Student: The target is an Immunity Imm3 family protein from Paenibacillus macerans, possibly one domain of a longer chain, and the binder is an antibody Fv made of a heavy chain (H:) and a light chain (L:). Here are the starting sequences, numbered sequentially along each chain rather than in an antibody scheme.
Target: MWYYDEMTNEVNRYYSSISSDSETKDAIAKVVLDRFKRDCRNTKSEKIVVYTTLAERLLNDSLTESIEYQNIKNTLKEFNVDEVGEQLSNDEKQKLQLRIRRVLNHLSDDTH
Starting binder: VH: EVQLQQSGPELVKPGASVKVSCKASGYLTNTGKIYWVKQNHGESLEWIAYIRVGSGKTFYNQKFQGKATVTLDKSSSTAFMHLNSLTSEDSAVYYCAREQNGFIFWGQGTLVTVSA VL: QAVVTQESALTTSPGETVTLTCRSSTGSIAEEALANWVQEKPDHLFSGLIGVFGDRAPGVPARFSGSLTGDKAVLTITGAQTEDEAIYFCALQYKRHVVFGGGTKLTVL

Here is the predicted structure of the unmutated complex.
């Protein structure tokens, strides 16, 4: 329970702290991923929450051209919510699944 | 924080045009969206349009297509909304709002009155 | 084409927990949209409460929280205060457009 909200908040906070610099917006996905790779002990639930949260921010900002975003999207496509077992509550699993489906259903405002 | 300052009230005749400005100050990013919203008779809100700060791309409510044109001058951090061919139905308070890092900051509103 | 529906009015008392709801005529919200919440106080003073990612805006009291389920967005005020008397709008942020709800007038007696 607290891991889901805590990880979501940490990703959002860090993303916000670096998004103000115009020179880094092309690299935001890499910078955020590198930050959380170093600091997380990377349970499956932590990784999926980080990926989902970052993808939501990148979609909102139309920053979806990077290889990092495409790798995140592919990981979310293959994700089965049952894989996190009891690391997330049933409510958290349901929220996460809906968030992932929203990410996967959307294209950039500028696409295609 | 982000603050938005809108231009002052407008009293105009039918058929005229008006241009409302919205100047942003504070901690500004190069991402997010700037919205324009109409408040009818102090009650309901209608989304008019938004412009993406980064790309400059605009999206309009179909109802306001042809009525409103929105622009952004990045160098002055000022957004504009131009309303053309005004009628009494356009009399309202108009707001700008800025989404930045998920949070939405509102301007103080601009009263537009269309009167013969 | 979506119509976003909110309760027109709610009455609560200081200390009570109150929930405000926001629904889309097209059914599901969470698969297609993000939701944010705005407070309007007299006289036409608009402030963001809950951002599009569900966080409280800076300076917003902890008694306010937002959630988004499959078919509705919910604003919860846990322990309402008299100063919370206001009109509350939800907005649904779709891919290329935004739809406001009609607003809920909250009275705190």
């Amino acid at each position: 329970m607290w891991y889901y909200d805590e990880m979501t908040n940490e990703v959002n906070r860090y993303y916000s702290s670096i998004s103000s610099d115009s020179e880094t917006k092309d690299a935001i996905a890499k910078v955020v991923l590198d930050r959380f790779k170093r600091d997380c002990r990377n349970t499956k639930s932590e990784k999926i929450v980080v990926y989902t949260t970052l993808a939501e921010r990148l979609l909102n900002d139309s920053l979806t051209e990077s290889i990092e975003y495409q790798n995140i999207k592919n990981t979310l496509k293959e994700f089965n919510v049952d894989e996190v077992g009891e690391q997330l509550s049933n409510d958290e699993k349901q929220k996460l699944q809906l968030r992932i489906r929203r990410v996967l259903n959307h294209l950039s405002d500028d696409t295609h | 924080e982000v603050q938005l300052q809108q231009s002052g009230p407008e009293l105009v005749k039918p058929g005229a045009s008006v241009k409302v400005s919205c100047k942003a100050s504070g901690y500004l990013t190069n991402t997010g969206k700037i919205y324009w919203v109409k408040q009818n008779h102090g009650e309901s809100l209608e989304w008019i349009a938004y412009i993406r700060v980064g790309s400059g791309k605009t999206f309009y409510n179909q109802k306001f297509q042809g009525k409103a044109t929105v622009t952004l001058d990045k160098s002055s951090s000022t957004a504009f909304m131009h309303l053309n061919s005004l009628t009494s139905e356009d009399s309202a308070v108009y707001y700008c709002a800025r989404e930045q890092n998920g949070f939405i900051f509102w301007g103080q509103g601009t009263l537009v009155t269309v009167s013969a | 084409q979506a119509v976003v529906t909110q309760e027109s009015a709610l009455t609560t008392s200081p200390g009570e927990t109150v929930t405000l709801t926001c629904r889309s005529s097209t059914g599901s919200i969470a698969e297609e949209a993000l939701a944010n919440w705005v407070q309007e106080k007299p006289d036409h003073l608009f402030s963001g409460l809950i951002g599009v990612f569900g966080d409280r805006a800076p300076g917003v009291p902890a008694r306010f929280s937002g959630s988004l389920t499959g078919d509705k967005a919910v604003l919860t005020i846990t322990g309402a205060q008299t100063e919370d008397e206001a009109i509350y709008f939800c907005a649904l942020q779709y891919k290329r457009h935004v739809v406001f709800g009609g607003g809920t007038k909250l009275t705190v007696l």
What does the site look like?

Tutor: It is mostly helical surface, with loops at D21, S62, L63, L107 and D109. It is polar and carries both charges: E56, D61 and D109 are acidic, while K25, R57, R101 and R102 are basic. In the starting model, H:E99 H-bonds to N60, L:E31 forms a salt bridge with R101, and L:F53 packs against E56, R57 and N60. Structures and outcomes alike are computed: each effect is a model's score of a predicted interface, and no experiment has confirmed any of them.

Student: The first edit is L:A33W, in CDR-L1. What happens?

Tutor: It ranks far lower than the baseline, which stays as it is. L:A33 is a small side chain lightly touching the target's R102. With tryptophan there, the model no longer settles on a reliable placement of the binder, so there are no new contacts to read. The likely problem is bulk where only a small residue was accommodated.

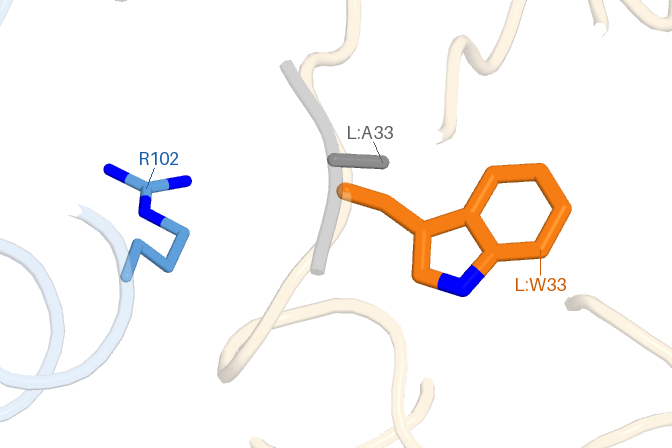
L:A33W beside the target's R102, with the old side chain in gray, the new one in orange and target residues in blue. Dashes in these pictures mark polar contacts in a single prediction; the text counts only contacts that most of the models share.

Student: Next is H:N30T, in CDR-H1. How does it fare?

Tutor: This edit is predicted to improve binding, and it joins the baseline. H:N30 sits loosely near the target's S19, S22 and K25; H:T30 keeps only a light touch on K25. Elsewhere, H:R52 loses its salt bridge with D109, and H:K57 loses an H-bond to D109's backbone. The contacts therefore don't explain the gain.

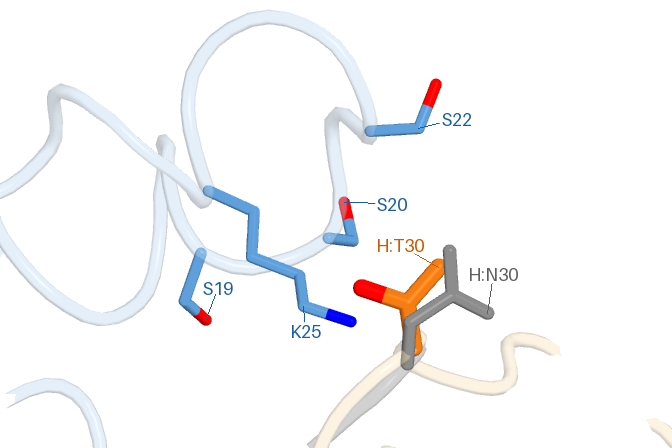
H:N30T near the target's S19, S20, S22 and K25.

Student: The next round puts a positive charge in CDR-L2: L:D55R. What is the result?

Tutor: Predicted affinity decreases sharply, and the edit is dropped. L:D55 only grazes the target's N9 and N12, yet with arginine the model loses a dependable pose altogether. Swapping a short acidic side chain for a long basic one changes both size and charge, and either could be at fault.

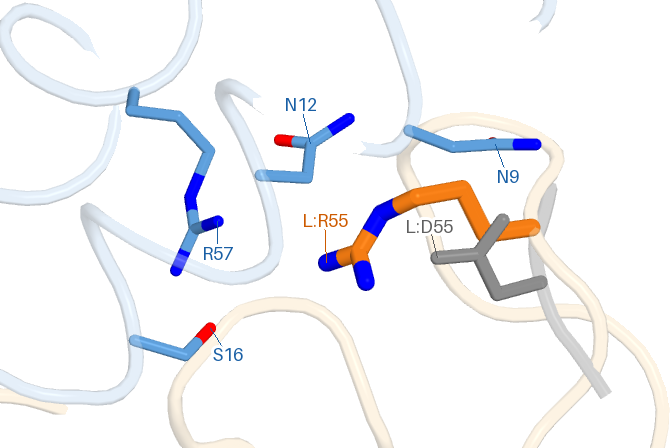
L:D55R near the target's N9, N12, S16 and R57.

Student: Now H:N101L, in CDR-H3. Does the baseline change?

Tutor: No, the edit ranks far lower. H:N101 packs against the target's S16 and H-bonds to S19. Leucine's side chain cannot form that H-bond, which probably matters on such a polar patch. Here too the model finds no trustworthy placement, so what leucine would touch is unknown.

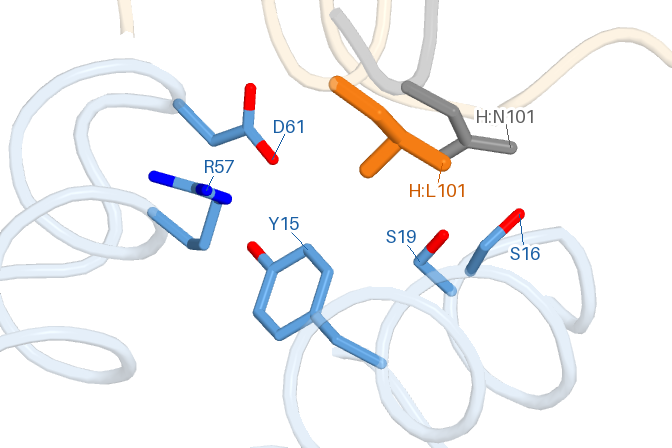
H:N101L near the target's Y15, S16, S19, R57 and D61.

Student: Back to CDR-L1 for L:L34Y. What does tyrosine do there?

Tutor: It is predicted to boost binding, and the edit is carried forward. L:L34 packs on the target's R102; L:Y34 packs on both R102 and E56. H:N101 also gains an H-bond to R57, while L:A30 loses its backbone H-bond to R102. A plausible reason is that the larger aromatic side chain covers more of the surface.

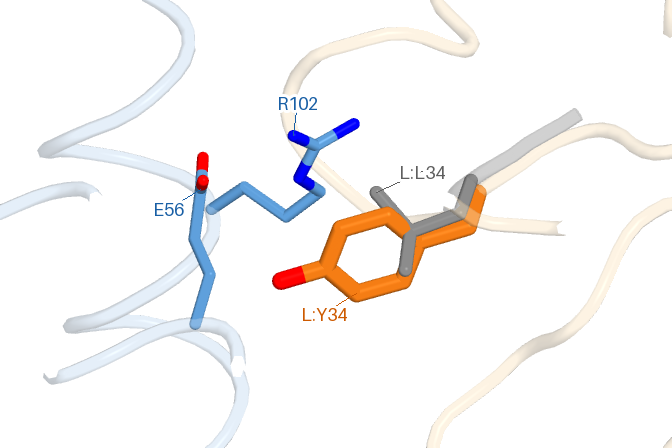
L:L34Y beside the target's E56 and R102.

Student: H:E99 lies close to the target's D61, a like charge. What does H:E99L do?

Tutor: It ranks far below the baseline and is not kept. H:E99 H-bonds to the target's N60, whereas H:L99 merely brushes it. H:Y27 also loses its H-bond and packing at S20, and H:R52 its H-bond to N60's backbone, though L:Y34 now packs on H106. Losing the H-bond to N60 seems to cost more than relieving the like charge gains.

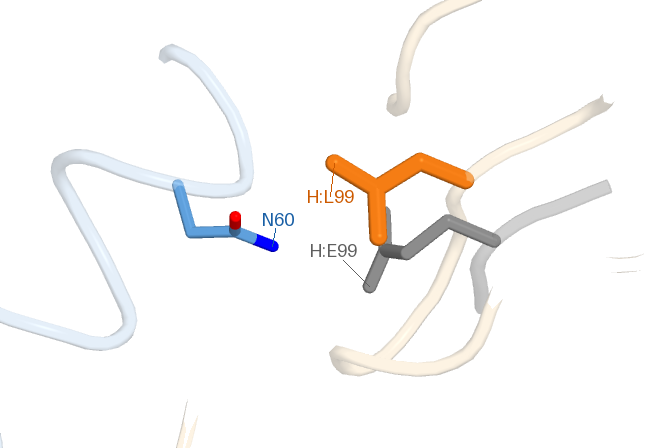
H:E99L near the target's N60.

Student: H:R52E reverses a charge in CDR-H2. Which way does that go?

Tutor: Neither: it ranks level with the baseline, which stands. H:R52 H-bonds to the backbone of the target's N60 and packs on S62. H:E52 H-bonds to S62 instead, and H:K33 picks up an H-bond to N60's backbone. One set of polar contacts appears to stand in for another.

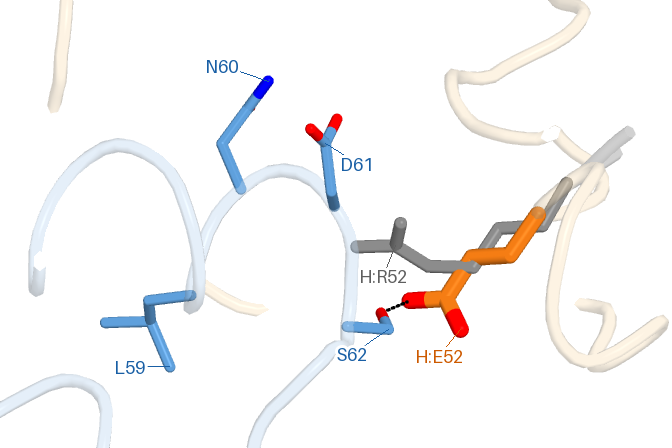
H:R52E near the target's L59, N60, D61 and S62.

Student: Then H:L28S, in CDR-H1. What changes?

Tutor: Predicted affinity increases, and the edit enters the baseline. Neither side chain holds a steady contact with the target, so any effect is indirect. H:G32 gains a backbone H-bond to D61, H:R52 an H-bond to L59's backbone, and L:Y34 packing on H106. In exchange, H:Y27 loses an H-bond to S20 and L:A30 its packing on L98. Why this swap follows from serine is unclear.

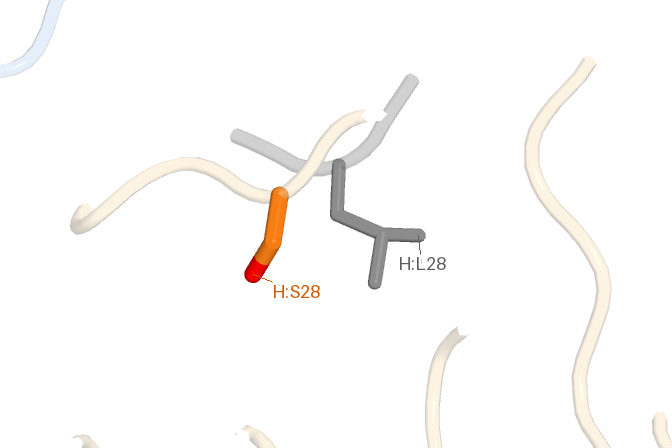
H:L28S, with no target residue close enough to be drawn.

Student: What about giving a CDR-H2 glycine a side chain, with H:G54N?

Tutor: The prediction is essentially unchanged, so the baseline stays. H:G54 lies lightly against the target's D61 and S62. H:N54 adds H-bonds to K25 and to S62's backbone, while H:T31 packs on K25 and L:A30 on L98. The model evidently gives these extra contacts little net value.

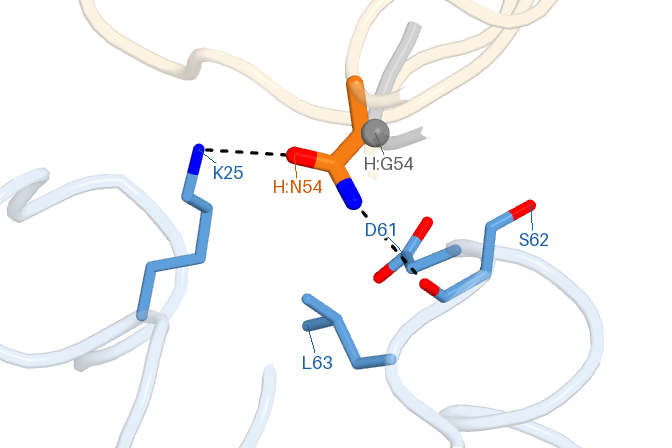
H:G54N near the target's K25, D61, S62 and L63.

Student: L:Y94F removes a hydroxyl in CDR-L3. Does it matter?

Tutor: Hardly: the two designs rank about equal, and the edit isn't adopted. Both tyrosine and phenylalanine touch the target's H106 only lightly. H:Y27 loses an H-bond to S20's backbone, with no visible penalty. The hydroxyl at L:94 is probably not doing much here.

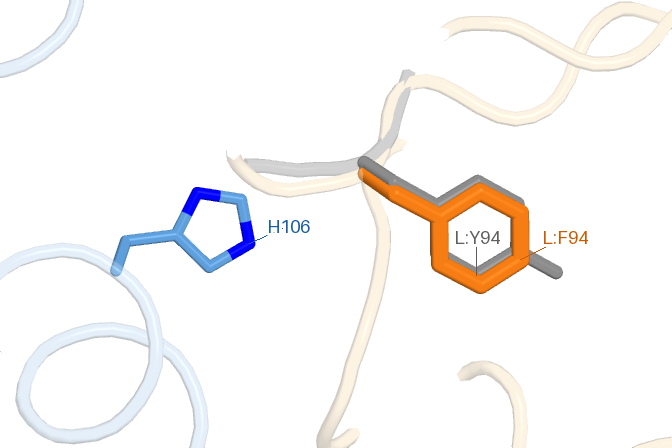
L:Y94F beside the target's H106.

Student: H:R52 comes up again, this time as H:R52G. What now?

Tutor: This one is predicted to impair binding, so it is left out. In the current baseline H:R52 H-bonds to the backbones of the target's L59 and N60; H:G52 has no steady contact. H:T30 gains H-bonds to S19 and packing on S22, while H:Y27 loses its H-bond to S20's backbone. Since glutamate held level here, the position seems to need a polar side chain that reaches the target, not arginine specifically.

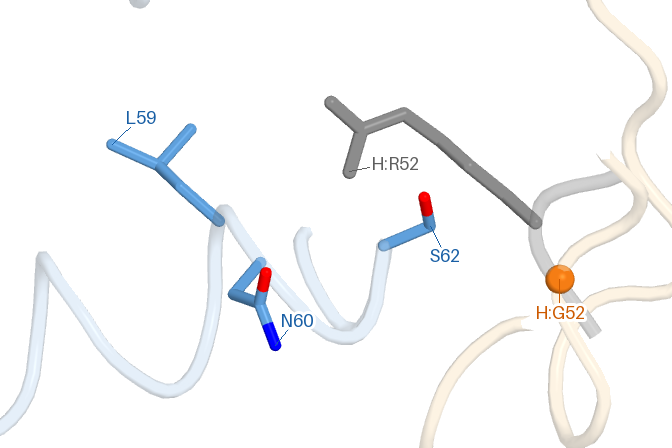
H:R52G near the target's L59, N60 and S62.

Student: In CDR-L2, L:F53L trades an aromatic for a smaller hydrophobic. How does it rank?

Tutor: Far lower, so phenylalanine remains. L:F53 packs on the target's E56, R57 and N60, but L:L53 on R57 alone. L:D55 gains a salt bridge with R57, while H:Y27 and H:T29 lose their contacts with S20. The smaller, non-aromatic side chain probably covers too little here.

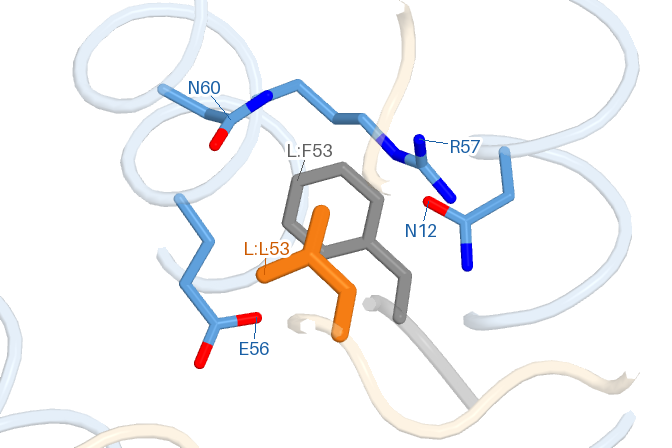
L:F53L near the target's N12, E56, R57 and N60.

Student: L:K95N takes a positive charge out of CDR-L3. What is the effect?

Tutor: No clear effect: it ranks alongside the baseline, which is retained. L:K95 packs on the target's H106, H-bonds to L107's backbone and forms a salt bridge with D109. L:N95 only packs, on H106 and D109. L:A30 gains packing on L98, and H:R52 loses its H-bond to N60's backbone. The lysine's charge looks dispensable in this setting, perhaps because asparagine still fills the spot.

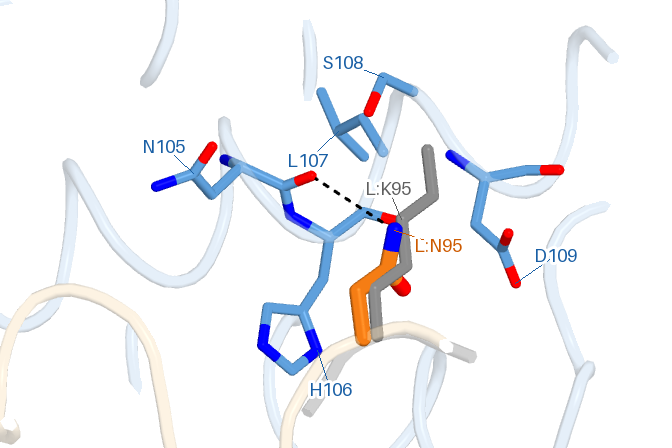
L:K95N near the target's N105, H106, L107, S108 and D109.

Student: L:34 returns as L:Y34R. How does arginine compare with tyrosine?

Tutor: It is predicted to diminish binding severely, and tyrosine stays. L:Y34 H-bonds to the target's E56 and packs on E56, R102 and H106. L:R34 gains a salt bridge with E56 and packs on L107, but it lies near the like charge of R102. L:K95 and L:R96 also lose their salt bridges with D109. Repulsion from R102 and the loss of the aromatic ring are likely costs that the new salt bridge doesn't cover.

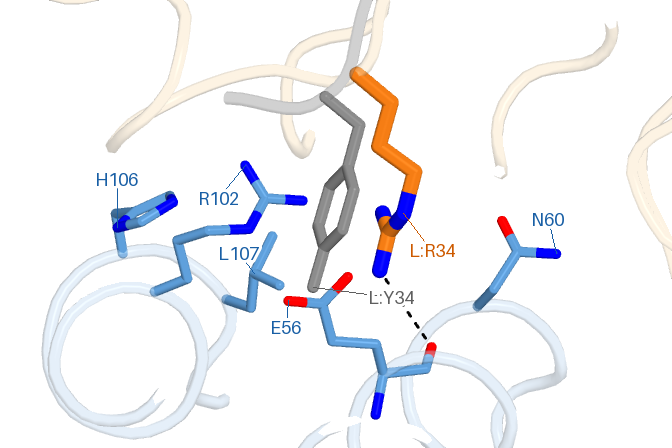
L:Y34R near the target's E56, N60, R102, H106 and L107.

Student: And H:Y27L, in CDR-H1?

Tutor: It makes no real difference to the ranking, and the baseline holds. H:Y27 packs on the target's S20 and H-bonds to its backbone, while H:L27 has no steady contact. H:S28 now packs on S20 and H:T30 on K25, though H:T29 leaves S20. Neighbouring contacts may make up for the lost tyrosine.

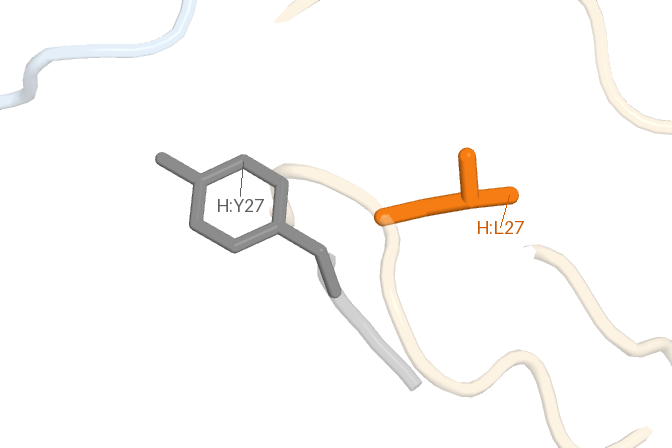
H:Y27L, with the old binder laid onto the new pose and no target residue close enough to be drawn.

Student: L:E31L removes a negative charge from CDR-L1. What follows?

Tutor: The design ranks lower, and glutamate stays. Both residues pack on the target's L98 and R101 and keep a backbone H-bond to N105, but leucine has no salt bridge with R101. H:Y27 also loses its contacts with S20 and L:K95 its salt bridge with D109, while H:K57 gains one with D110. The missing negative charge opposite R101 is the likeliest cause.

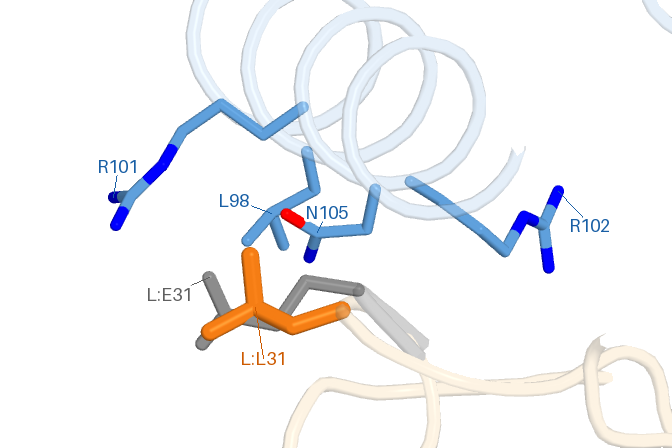
L:E31L near the target's L98, R101, R102 and N105.

Student: H:54 gets a longer side chain in H:G54Q. Does that pay off?

Tutor: Not measurably: it ranks on a par with the baseline, so glycine stays. H:G54 lies lightly against the target's D61 and S62; H:Q54 H-bonds to K25 and packs on S62 and L63. H:Y27 switches its H-bond from S20's backbone to its side chain. As with asparagine, more contacts here bring no predicted gain.

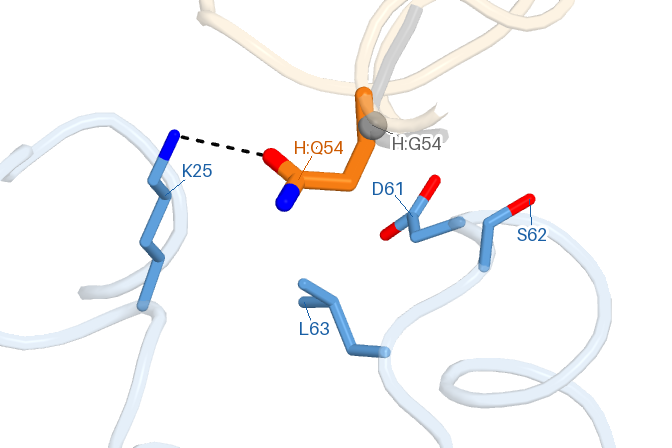
H:G54Q near the target's K25, D61, S62 and L63.

Student: So which design comes out best?

Tutor: The one carrying H:N30T, L:L34Y and H:L28S, which together rank far above the start.
Best design: VH: EVQLQQSGPELVKPGASVKVSCKASGYSTTTGKIYWVKQNHGESLEWIAYIRVGSGKTFYNQKFQGKATVTLDKSSSTAFMHLNSLTSEDSAVYYCAREQNGFIFWGQGTLVTVSA VL: QAVVTQESALTTSPGETVTLTCRSSTGSIAEEAYANWVQEKPDHLFSGLIGVFGDRAPGVPARFSGSLTGDKAVLTITGAQTEDEAIYFCALQYKRHVVFGGGTKLTVL

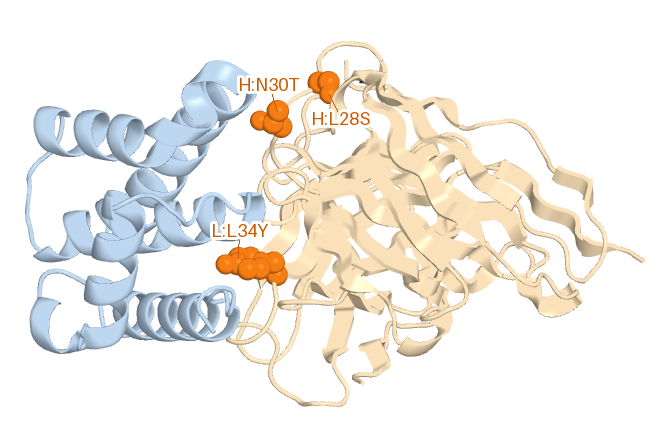
The whole final complex, with the target in pale blue, the binder in pale orange and the side chains changed from the start as orange spheres.

Student: What, then, does this target want from a binder?

Tutor: The predictions favor polar and aromatic side chains, each matched to its spot. In the heavy chain, H:E99 at N60 and H:N101 at S16, S19, S20 and R57 should stay polar, as leucine fails badly at both. H:52 needs a polar side chain that reaches the N60–S62 stretch: arginine and glutamate serve equally, glycine does not.

In the light chain, keep the aromatic L:F53 over E56, R57 and N60, and a tyrosine at L:34 against E56, R102 and H106. Keep an acid at L:31 to pair with R101. Avoid bulk at L:33, arginine at L:55, and a positive charge at L:34 beside R102.

Other positions look tolerant: H:27, H:54, L:94 and L:95 each accept the edits tried without a clear change, even when contacts come or go. H:N30T and H:L28S are predicted to help, but their contacts don't say why, so they are better treated as observations than as rules.